User: An aspartate in one of the target's loops is held by salt bridges from both chains of an antibody Fv. The target is a DUF2442 domain-containing protein, possibly just one domain of it.

Target sequence: MIPRIKSLSDRDDYKLEVLFDDGKKVLYDVMDDIKTLESFKDLVNIHGLWKQYSLDKSRTCVFWNDFIDLASDSIYEYGNPLA

Starting Fv: VH: QVQLQESGPGLVAPSQSLSITCTVSGFSLTDNRVNWVRQPPGKGLEWLGMILAGGSTIYNSALKSRLSISKDNSKSQVFLKMNSLHTDDTARYYCARWDKSADAYWGQGTTVTVSS VL: DIVLTQSPASLSASVGETVTITCRASGNVFGYVAWYQQKQGKSPQLLVYYAGKLADGVPSRFSGSGSGTQYSLKINSLQPDDFGSYYCQHFMPGKTFGGGTKLEIK

Modelled complex:
Amino acid sequence: MIPRIKSLSDRDDYKLEVLFDDGKKVLYDVMDDIKTLESFKDLVNIHGLWKQYSLDKSRTCVFWNDFIDLASDSIYEYGNPLA
Amino acid sequence: QVQLQESGPGLVAPSQSLSITCTVSGFSLTDNRVNWVRQPPGKGLEWLGMILAGGSTIYNSALKSRLSISKDNSKSQVFLKMNSLHTDDTARYYCARWDKSADAYWGQGTTVTVSS
Amino acid sequence: DIVLTQSPASLSASVGETVTITCRASGNVFGYVAWYQQKQGKSPQLLVYYAGKLADGVPSRFSGSGSGTQYSLKINSLQPDDFGSYYCQHFMPGKTFGGGTKLEIK
Repeated sequence: MIPRIKSLSDRDDYKLEVLFDDGKKVLYDVMDDIKTLESFKDLVNIHGLWKQYSLDKSRTCVFWNDFIDLASDSIYEYGNPLA
Repeated sequence: QVQLQESGPGLVAPSQSLSITCTVSGFSLTDNRVNWVRQPPGKGLEWLGMILAGGSTIYNSALKSRLSISKDNSKSQVFLKMNSLHTDDTARYYCARWDKSADAYWGQGTTVTVSS
Repeated sequence: DIVLTQSPASLSASVGETVTITCRASGNVFGYVAWYQQKQGKSPQLLVYYAGKLADGVPSRFSGSGSGTQYSLKINSLQPDDFGSYYCQHFMPGKTFGGGTKLEIK
């Protein structure tokens, strides 16, 4: 099943701290996506956009806009575990 | 060739539920998102919600308590369910796929009338 | 959700005129605005996305502009085929449409 995000907070260095319902906690570096995906460059280049996200009702997607979103399973798999 | 086609009940009584099926061809639901939009007679467009390729759903906040969107990837079908219908829910219902680069693909829409 | 206030609600103009339709957002939509044309009895068609980028096949007499909370669609040298309804939509969470502008030929 797709892991569900229990809580989420942004940091100014384009990282997300994410706690999942199963207790796993990760630090996800969105800069990796920004470097490789053209639409994600707007998170850096457009002042104020980085903090303007929402979590969908099922808590499986972090959504900035129609062009920039992150699936929870990608965050779960590729985020760095927090000690 | 991309196509979307809505199929719905036509006439539904108030307080009942609406179910509409969007059948798609020419693209995969595992790689694409599908939006739902409605238009009451003589009125403007209202975005209802969407289902993302991964299955996450995002809804119009005013309607989210009554809406459910789901899909069957293997049947190329997307489903809209709306509970607790009012006569104000009378509208033409569209499914659509937005192409980020240049194209938007809309179904023809299906008219749903909510009347006792 | 961010509300889009579209004006005017209706507009009459002659062939050859230039018209401007506006879309004001209740919060910053960061340029994530699209414009659609809908002719009577038909599904909407995309005209402009990212506030100012023309969709493929759209004549250059259409142009979009704006930033922040203020956006506009300009139609130069109106043609008979341009009458119909026009809608803006933002692509931030909520993805709401404006209320529409009906463009009629005088």

How does the Fv sit on it?

Advisor: The structures here are modeled, and every statement about binding is a prediction drawn from the modeled interface, not a measurement. Numbering is sequential along each chain. Binder residues carry VH or VL, and all others are the target's.

That aspartate is D66. It pairs with VH R33 and VL K95 and hydrogen bonds to the backbone of VL F91. Nearby, VL Y32 lies against L49, N65 and F67, while VL F30 covers I46, G48, L49 and Q52. CDR-H2 meets T60, C61 and F63.

User: The first round combines VH R33N, VH G54N, VL F91K and VL K95A. What happens?

Advisor: The variant ranks far lower than the start, which remains the current lead. It cannot be placed reliably on the target, so its contacts are unknown. The edits remove both positive partners of D66 and the ring beside F67, a plausible cause, though no single edit can be blamed.

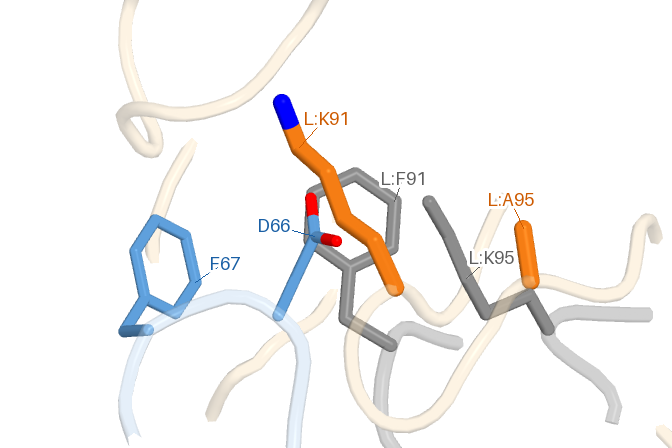
VL F91K and VL K95A, overlaid on the earlier pose near D66 and F67, with old side chains gray, new ones orange and target residues blue. Each close-up shows one of several predicted models, with close polar atoms joined by dashes; a bond that most other predictions lack is treated as absent in the text.

User: What about VH S56Y with VL F30I, VL Y32S and VL F91K?

Advisor: Predicted binding is much weaker, again without a trustworthy pose. The VL edits strip aromatic rings from the surface spanning I46, L49 and F67, and VH S56Y replaces the serine bonded to T60. Losing so much nonpolar cover may explain the drop.

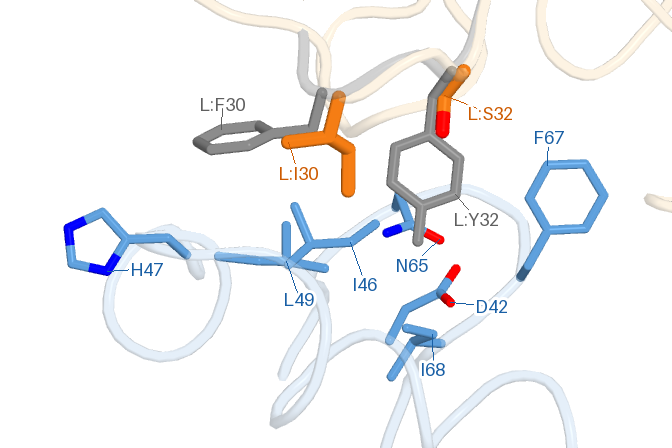
VL F30I and VL Y32S, overlaid on the earlier pose near D42, I46, L49, N65 and F67.

User: And VH R33K together with VL P93N?

Advisor: This pair is predicted to improve binding and becomes the current lead. Like the arginine, VH K33 bonds to the backbone and carboxylate of D66, though it gives up the salt bridge to D69. In CDR-L3, VL N93 stays against F63 and forms a hydrogen bond with S54, which proline's side chain cannot do. VH K100 loses touch with F67. The new bond may outweigh the losses, but the edits share the credit.

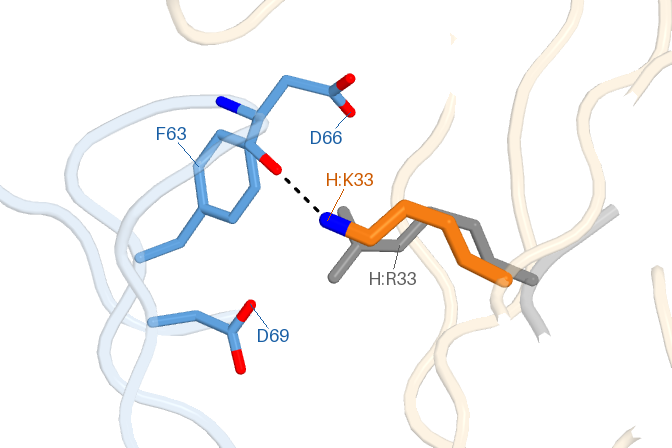
VH R33K with target F63, D66 and D69.

User: How does VL F91L do alone?

Advisor: It outperforms the current lead in silico and is carried forward. Leucine keeps the backbone hydrogen bond with D66 and the contact with F67, while resting less on D66. VL Y50 trades its F67 contact for a hydrogen bond to D42, and VL Y32 eases off I46. The gain belongs to this edit, and it suggests that a smaller, flexible hydrophobe fits here better than a ring.

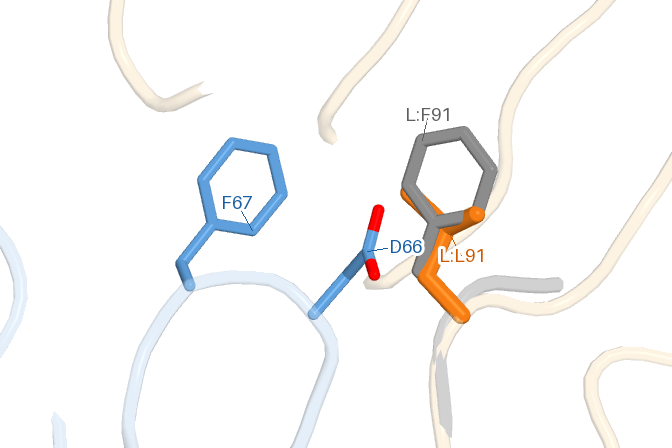
VL F91L beside target D66 and F67.

User: What comes of VH I58P with VL Y32W?

Advisor: They are predicted to destabilize the complex severely, and no dependable pose emerges. In the current lead, VH I58 rests on F63, and VL Y32 hydrogen bonds to D42 and N65. Proline may distort CDR-H2, while tryptophan is bulkier and lacks the hydroxyl. Either could be responsible.

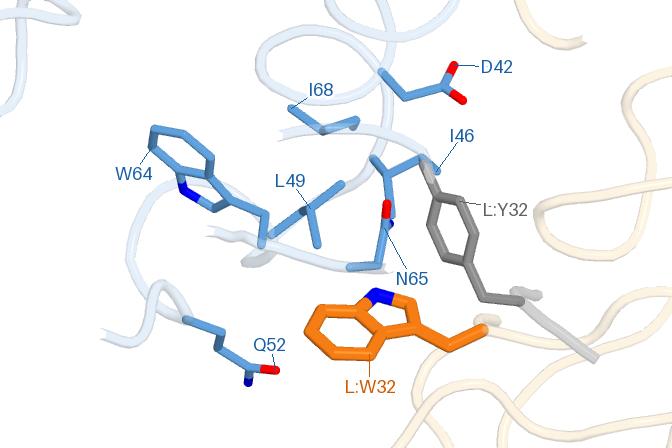
VL Y32W among target D42, I46, L49, W64 and N65.

User: Suppose the edits are VH S56R, VH D99E, VL L91Y and VL N93Y.

Advisor: That set underperforms badly in silico. The tyrosines still reach F67 and F63, but the hydrogen bonds from VL position 91 to D66 and VL position 93 to S54 disappear. VH R56 abandons T60 and only grazes D69, while VH position 99 stays clear of the target. VH K33 also loses D66, and a new bond from the VL G94 backbone to that aspartate apparently cannot compensate.

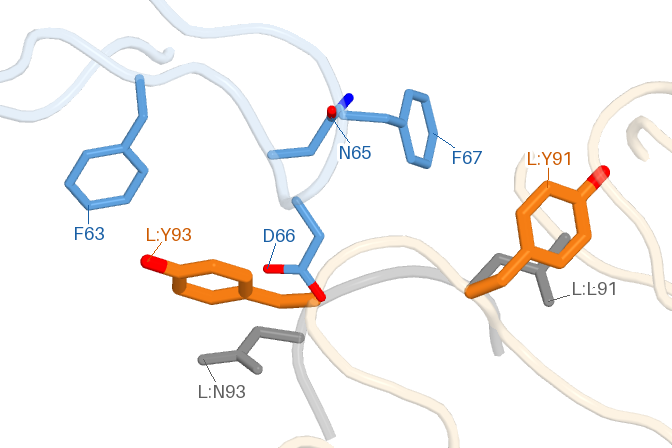
VL N93Y and VL L91Y near F63, N65, D66 and F67, with the old binder overlaid on the new pose.

User: How about VH L52F, VH W98T, VL F30Y and VL Y49S?

Advisor: Predicted binding is stronger, making this the current lead. VH F52 extends from the leucine's C61 contact to F63 and D69. Nearby, VH T57 gains a backbone hydrogen bond with K57, and VH I58 reaches D56. VH K33 shifts its salt bridge from D66 to D69, while VH M50 leaves F63 and VL Y50 loses its D42 bond.

VL Y30 covers the same patch as phenylalanine, VH position 98 still just brushes D66, and framework residue VL S49 largely releases F67. A better-seated CDR-H2 is a reasonable explanation, but no edit is isolated.

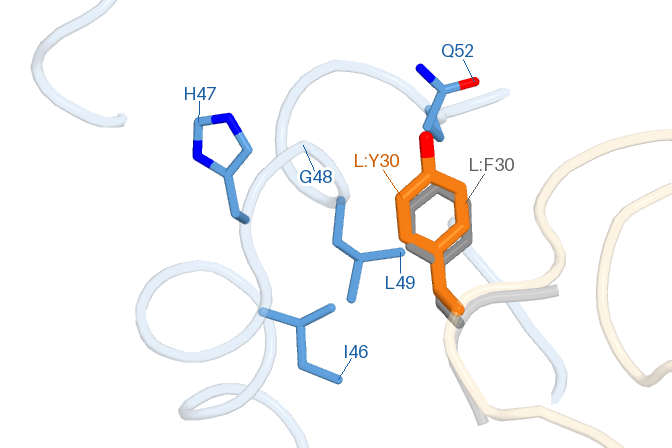
VL F30Y against target I46, H47, G48, L49 and Q52.

User: What do VH S56V and VL Y50W do?

Advisor: They rank far lower, so the current lead stands. Tryptophan in CDR-L2 keeps F67 and adds D42. Valine touches D56 and C61 but has no hydroxyl to bond with T60, and VH T57, VH I58 and VH Y59 lose their hold on D56 and K57. The added nonpolar contact seems a poor trade for a loosened CDR-H2.

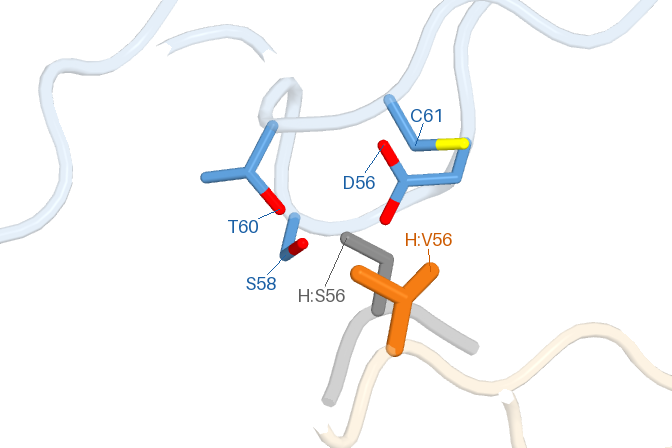
VH S56V near target D56, S58, T60 and C61.

User: And VH S56Y paired with VL Y30F?

Advisor: The pair is predicted to impair binding. VH Y56 spreads over D56, T60, C61 and A71, but the T60 hydrogen bond goes, and VH F52 loses C61. VL F30 touches the same residues as the tyrosine. That points toward VH position 56, although a role for the VL Y30 hydroxyl cannot be excluded.

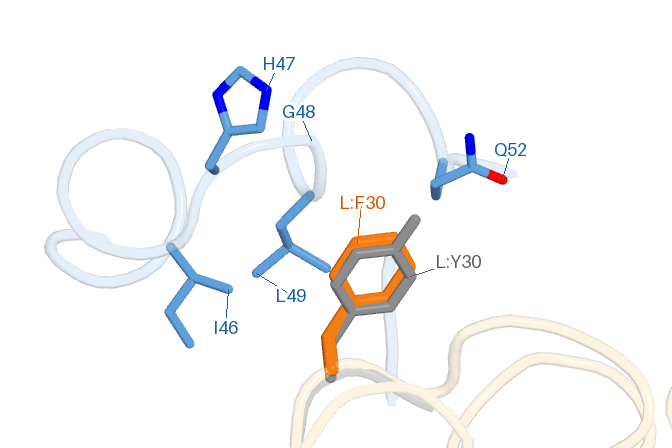
VL Y30F against target I46, H47, G48, L49 and Q52.

User: What is the result of VH G54M, VH S101G, VL Y30V and VL M92S?

Advisor: This variant ranks lower than the current lead. VH M54 finds C61 and A71, but VL V30 retains only L49, uncovering I46, G48 and Q52. VL S92 gives up methionine's faint contact with L49 and Q52, and VH position 101 remains marginal at F67. Valine is probably too short for the patch the ring covers.

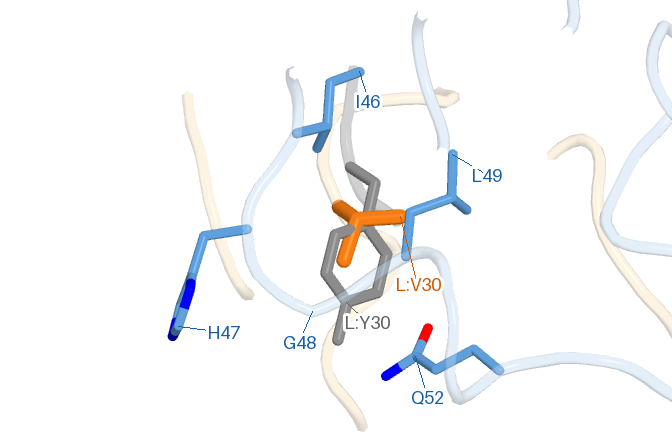
VL Y30V facing target I46, H47, G48, L49 and Q52.

User: How do VL G52N and VL N93P compare?

Advisor: Predicted binding is weaker. VL position 52 makes no lasting target contact either way. Proline lies against S54, F63 and W64 but forfeits the S54 hydrogen bond, while VL Y50 regains its D42 bond and VL M92 settles on L49. This fits a preference for asparagine at VL position 93, though replacing the glycine could also strain CDR-L2.

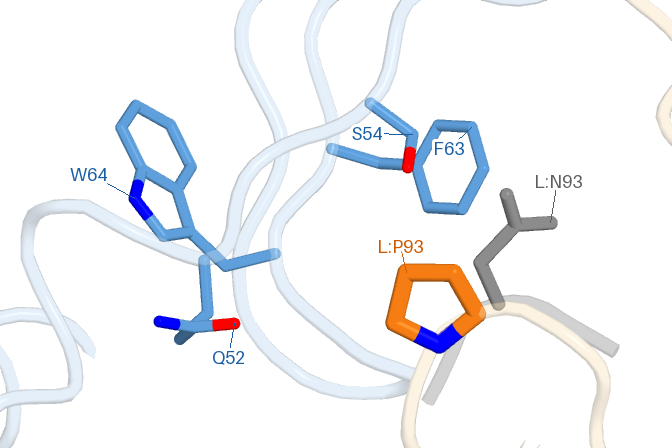
VL N93P near target Q52, S54, F63 and W64.

User: What about VH G54R, VH I58R, VH D99S and VL Y32N?

Advisor: Together they are predicted to destabilize the complex substantially. VH R54 gains a salt bridge to D73, VH R58 keeps D56 and F63, and VH position 99 still only skims F67. VL N32, however, holds just N65, losing D42, L49 and F67. VL Y30 slips off I46, and CDR-H2 lets go of K57. These losses seem to outweigh the salt bridge and some new hydrogen bonds to D56 and D66.

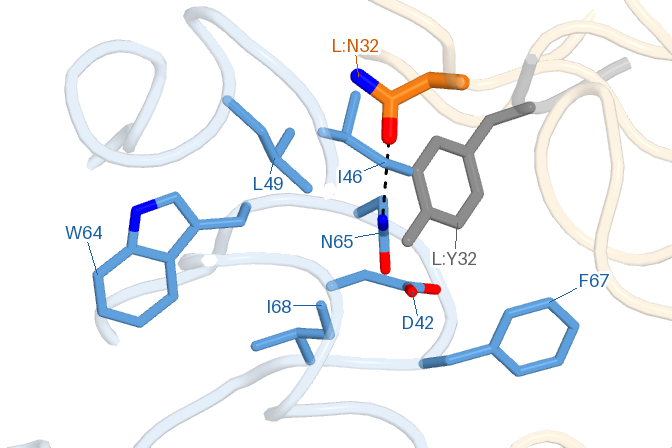
VL Y32N among target D42, I46, L49, N65 and F67.

User: And VH F52K with VH D99Y?

Advisor: They underperform by a wide margin in silico. Lysine keeps the ring's neighbors, C61, F63 and D69, and adds a salt bridge to D69. VH Y99 hardly meets F67. Yet VH S56 loses D56 and T60, and VH T57 loses its bond to K57. The ring may help seat CDR-H2 in a way lysine cannot, though an indirect effect of VH D99Y is possible.

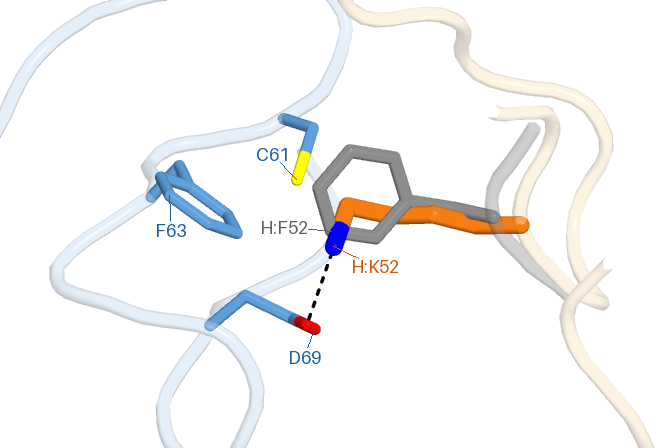
VH F52K with target C61, F63 and D69.

User: What happens with VH S56I, VL Y30D, VL Y32L and VL L91Q?

Advisor: The variant ranks far lower, and its pose is too uncertain to read. The edits remove the hydroxyls that serve T60 and D42, bring a charge toward I46 and L49, and put a polar side chain beside F67. Any of these might contribute.

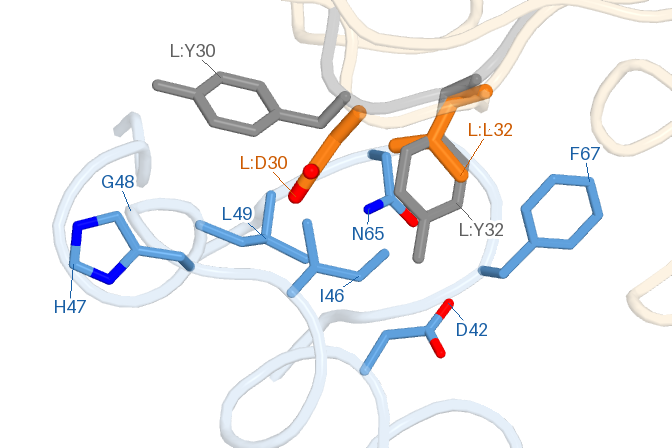
VL Y32L and VL Y30D, overlaid on the earlier pose near D42, I46, L49, N65 and F67.

User: And VH K33S, VH G54L, VH Y59K and VL L91T?

Advisor: These are predicted to impair binding sharply. VH S33 has neither the reach nor the charge to hold the D66 backbone and D69. VL T91 loses the D66 hydrogen bond and most contact with F67. VH K59 leaves K57, perhaps through charge repulsion, and neighboring contacts with D56 and K57 vanish too. VH L54 picks up A71, apparently too little in return.

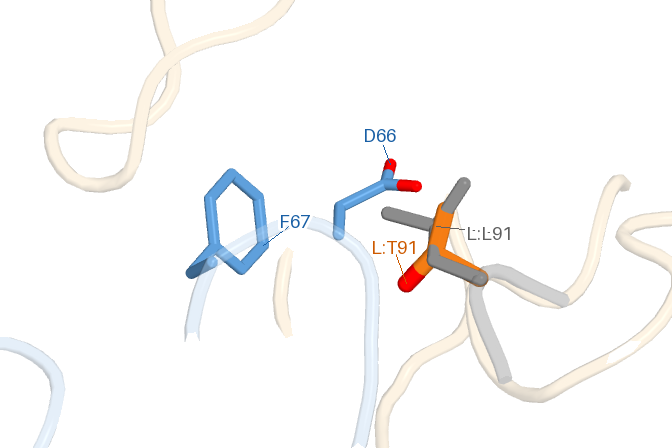
VL L91T beside target D66 and F67.

User: Which design comes out best overall, and what does this target want?

Advisor: The design from round seven ranks far higher than the start, with a confidently modeled interface. It carries VH R33K, VH L52F and VH W98T, plus VL F30Y, VL Y49S, VL F91L and VL P93N.

Final Fv: VH: QVQLQESGPGLVAPSQSLSITCTVSGFSLTDNKVNWVRQPPGKGLEWLGMIFAGGSTIYNSALKSRLSISKDNSKSQVFLKMNSLHTDDTARYYCARTDKSADAYWGQGTTVTVSS VL: DIVLTQSPASLSASVGETVTITCRASGNVYGYVAWYQQKQGKSPQLLVSYAGKLADGVPSRFSGSGSGTQYSLKINSLQPDDFGSYYCQHLMNGKTFGGGTKLEIK

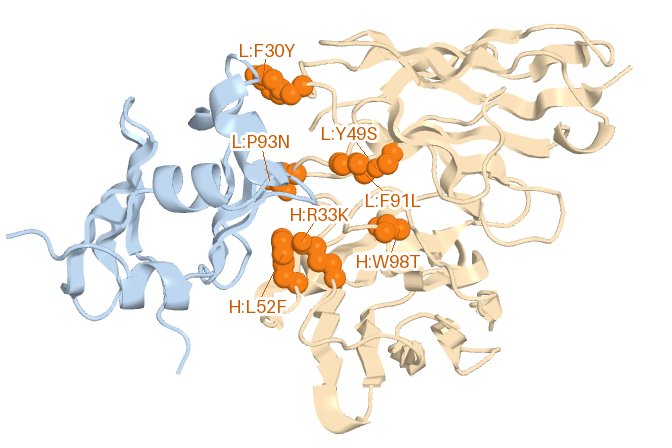
The whole final complex, with the target pale blue, the binder pale orange and side chains that differ from the start as orange spheres.

The predictions favor positive side chains at VH K33 and VL K95 around D66 and D69, with leucine at VL position 91 touching F67 and bonding to D66 through its backbone. They favor rings at VL Y30 over I46 and L49, at VL Y32 between D42 and F67, and at VH F52 over C61 and F63. Small polar residues suit VH S56 at T60 and VL N93 at S54, while VH T57, VH I58 and VH Y59 hold the D56 and K57 loop.

They disfavor shrinking those rings, removing the charges near D66, or trading the T60 hydrogen bond for bulk. Extra salt bridges do not rescue designs that loosen CDR-H2. Apart from VL F91L, these preferences are inferred from edits made in combination.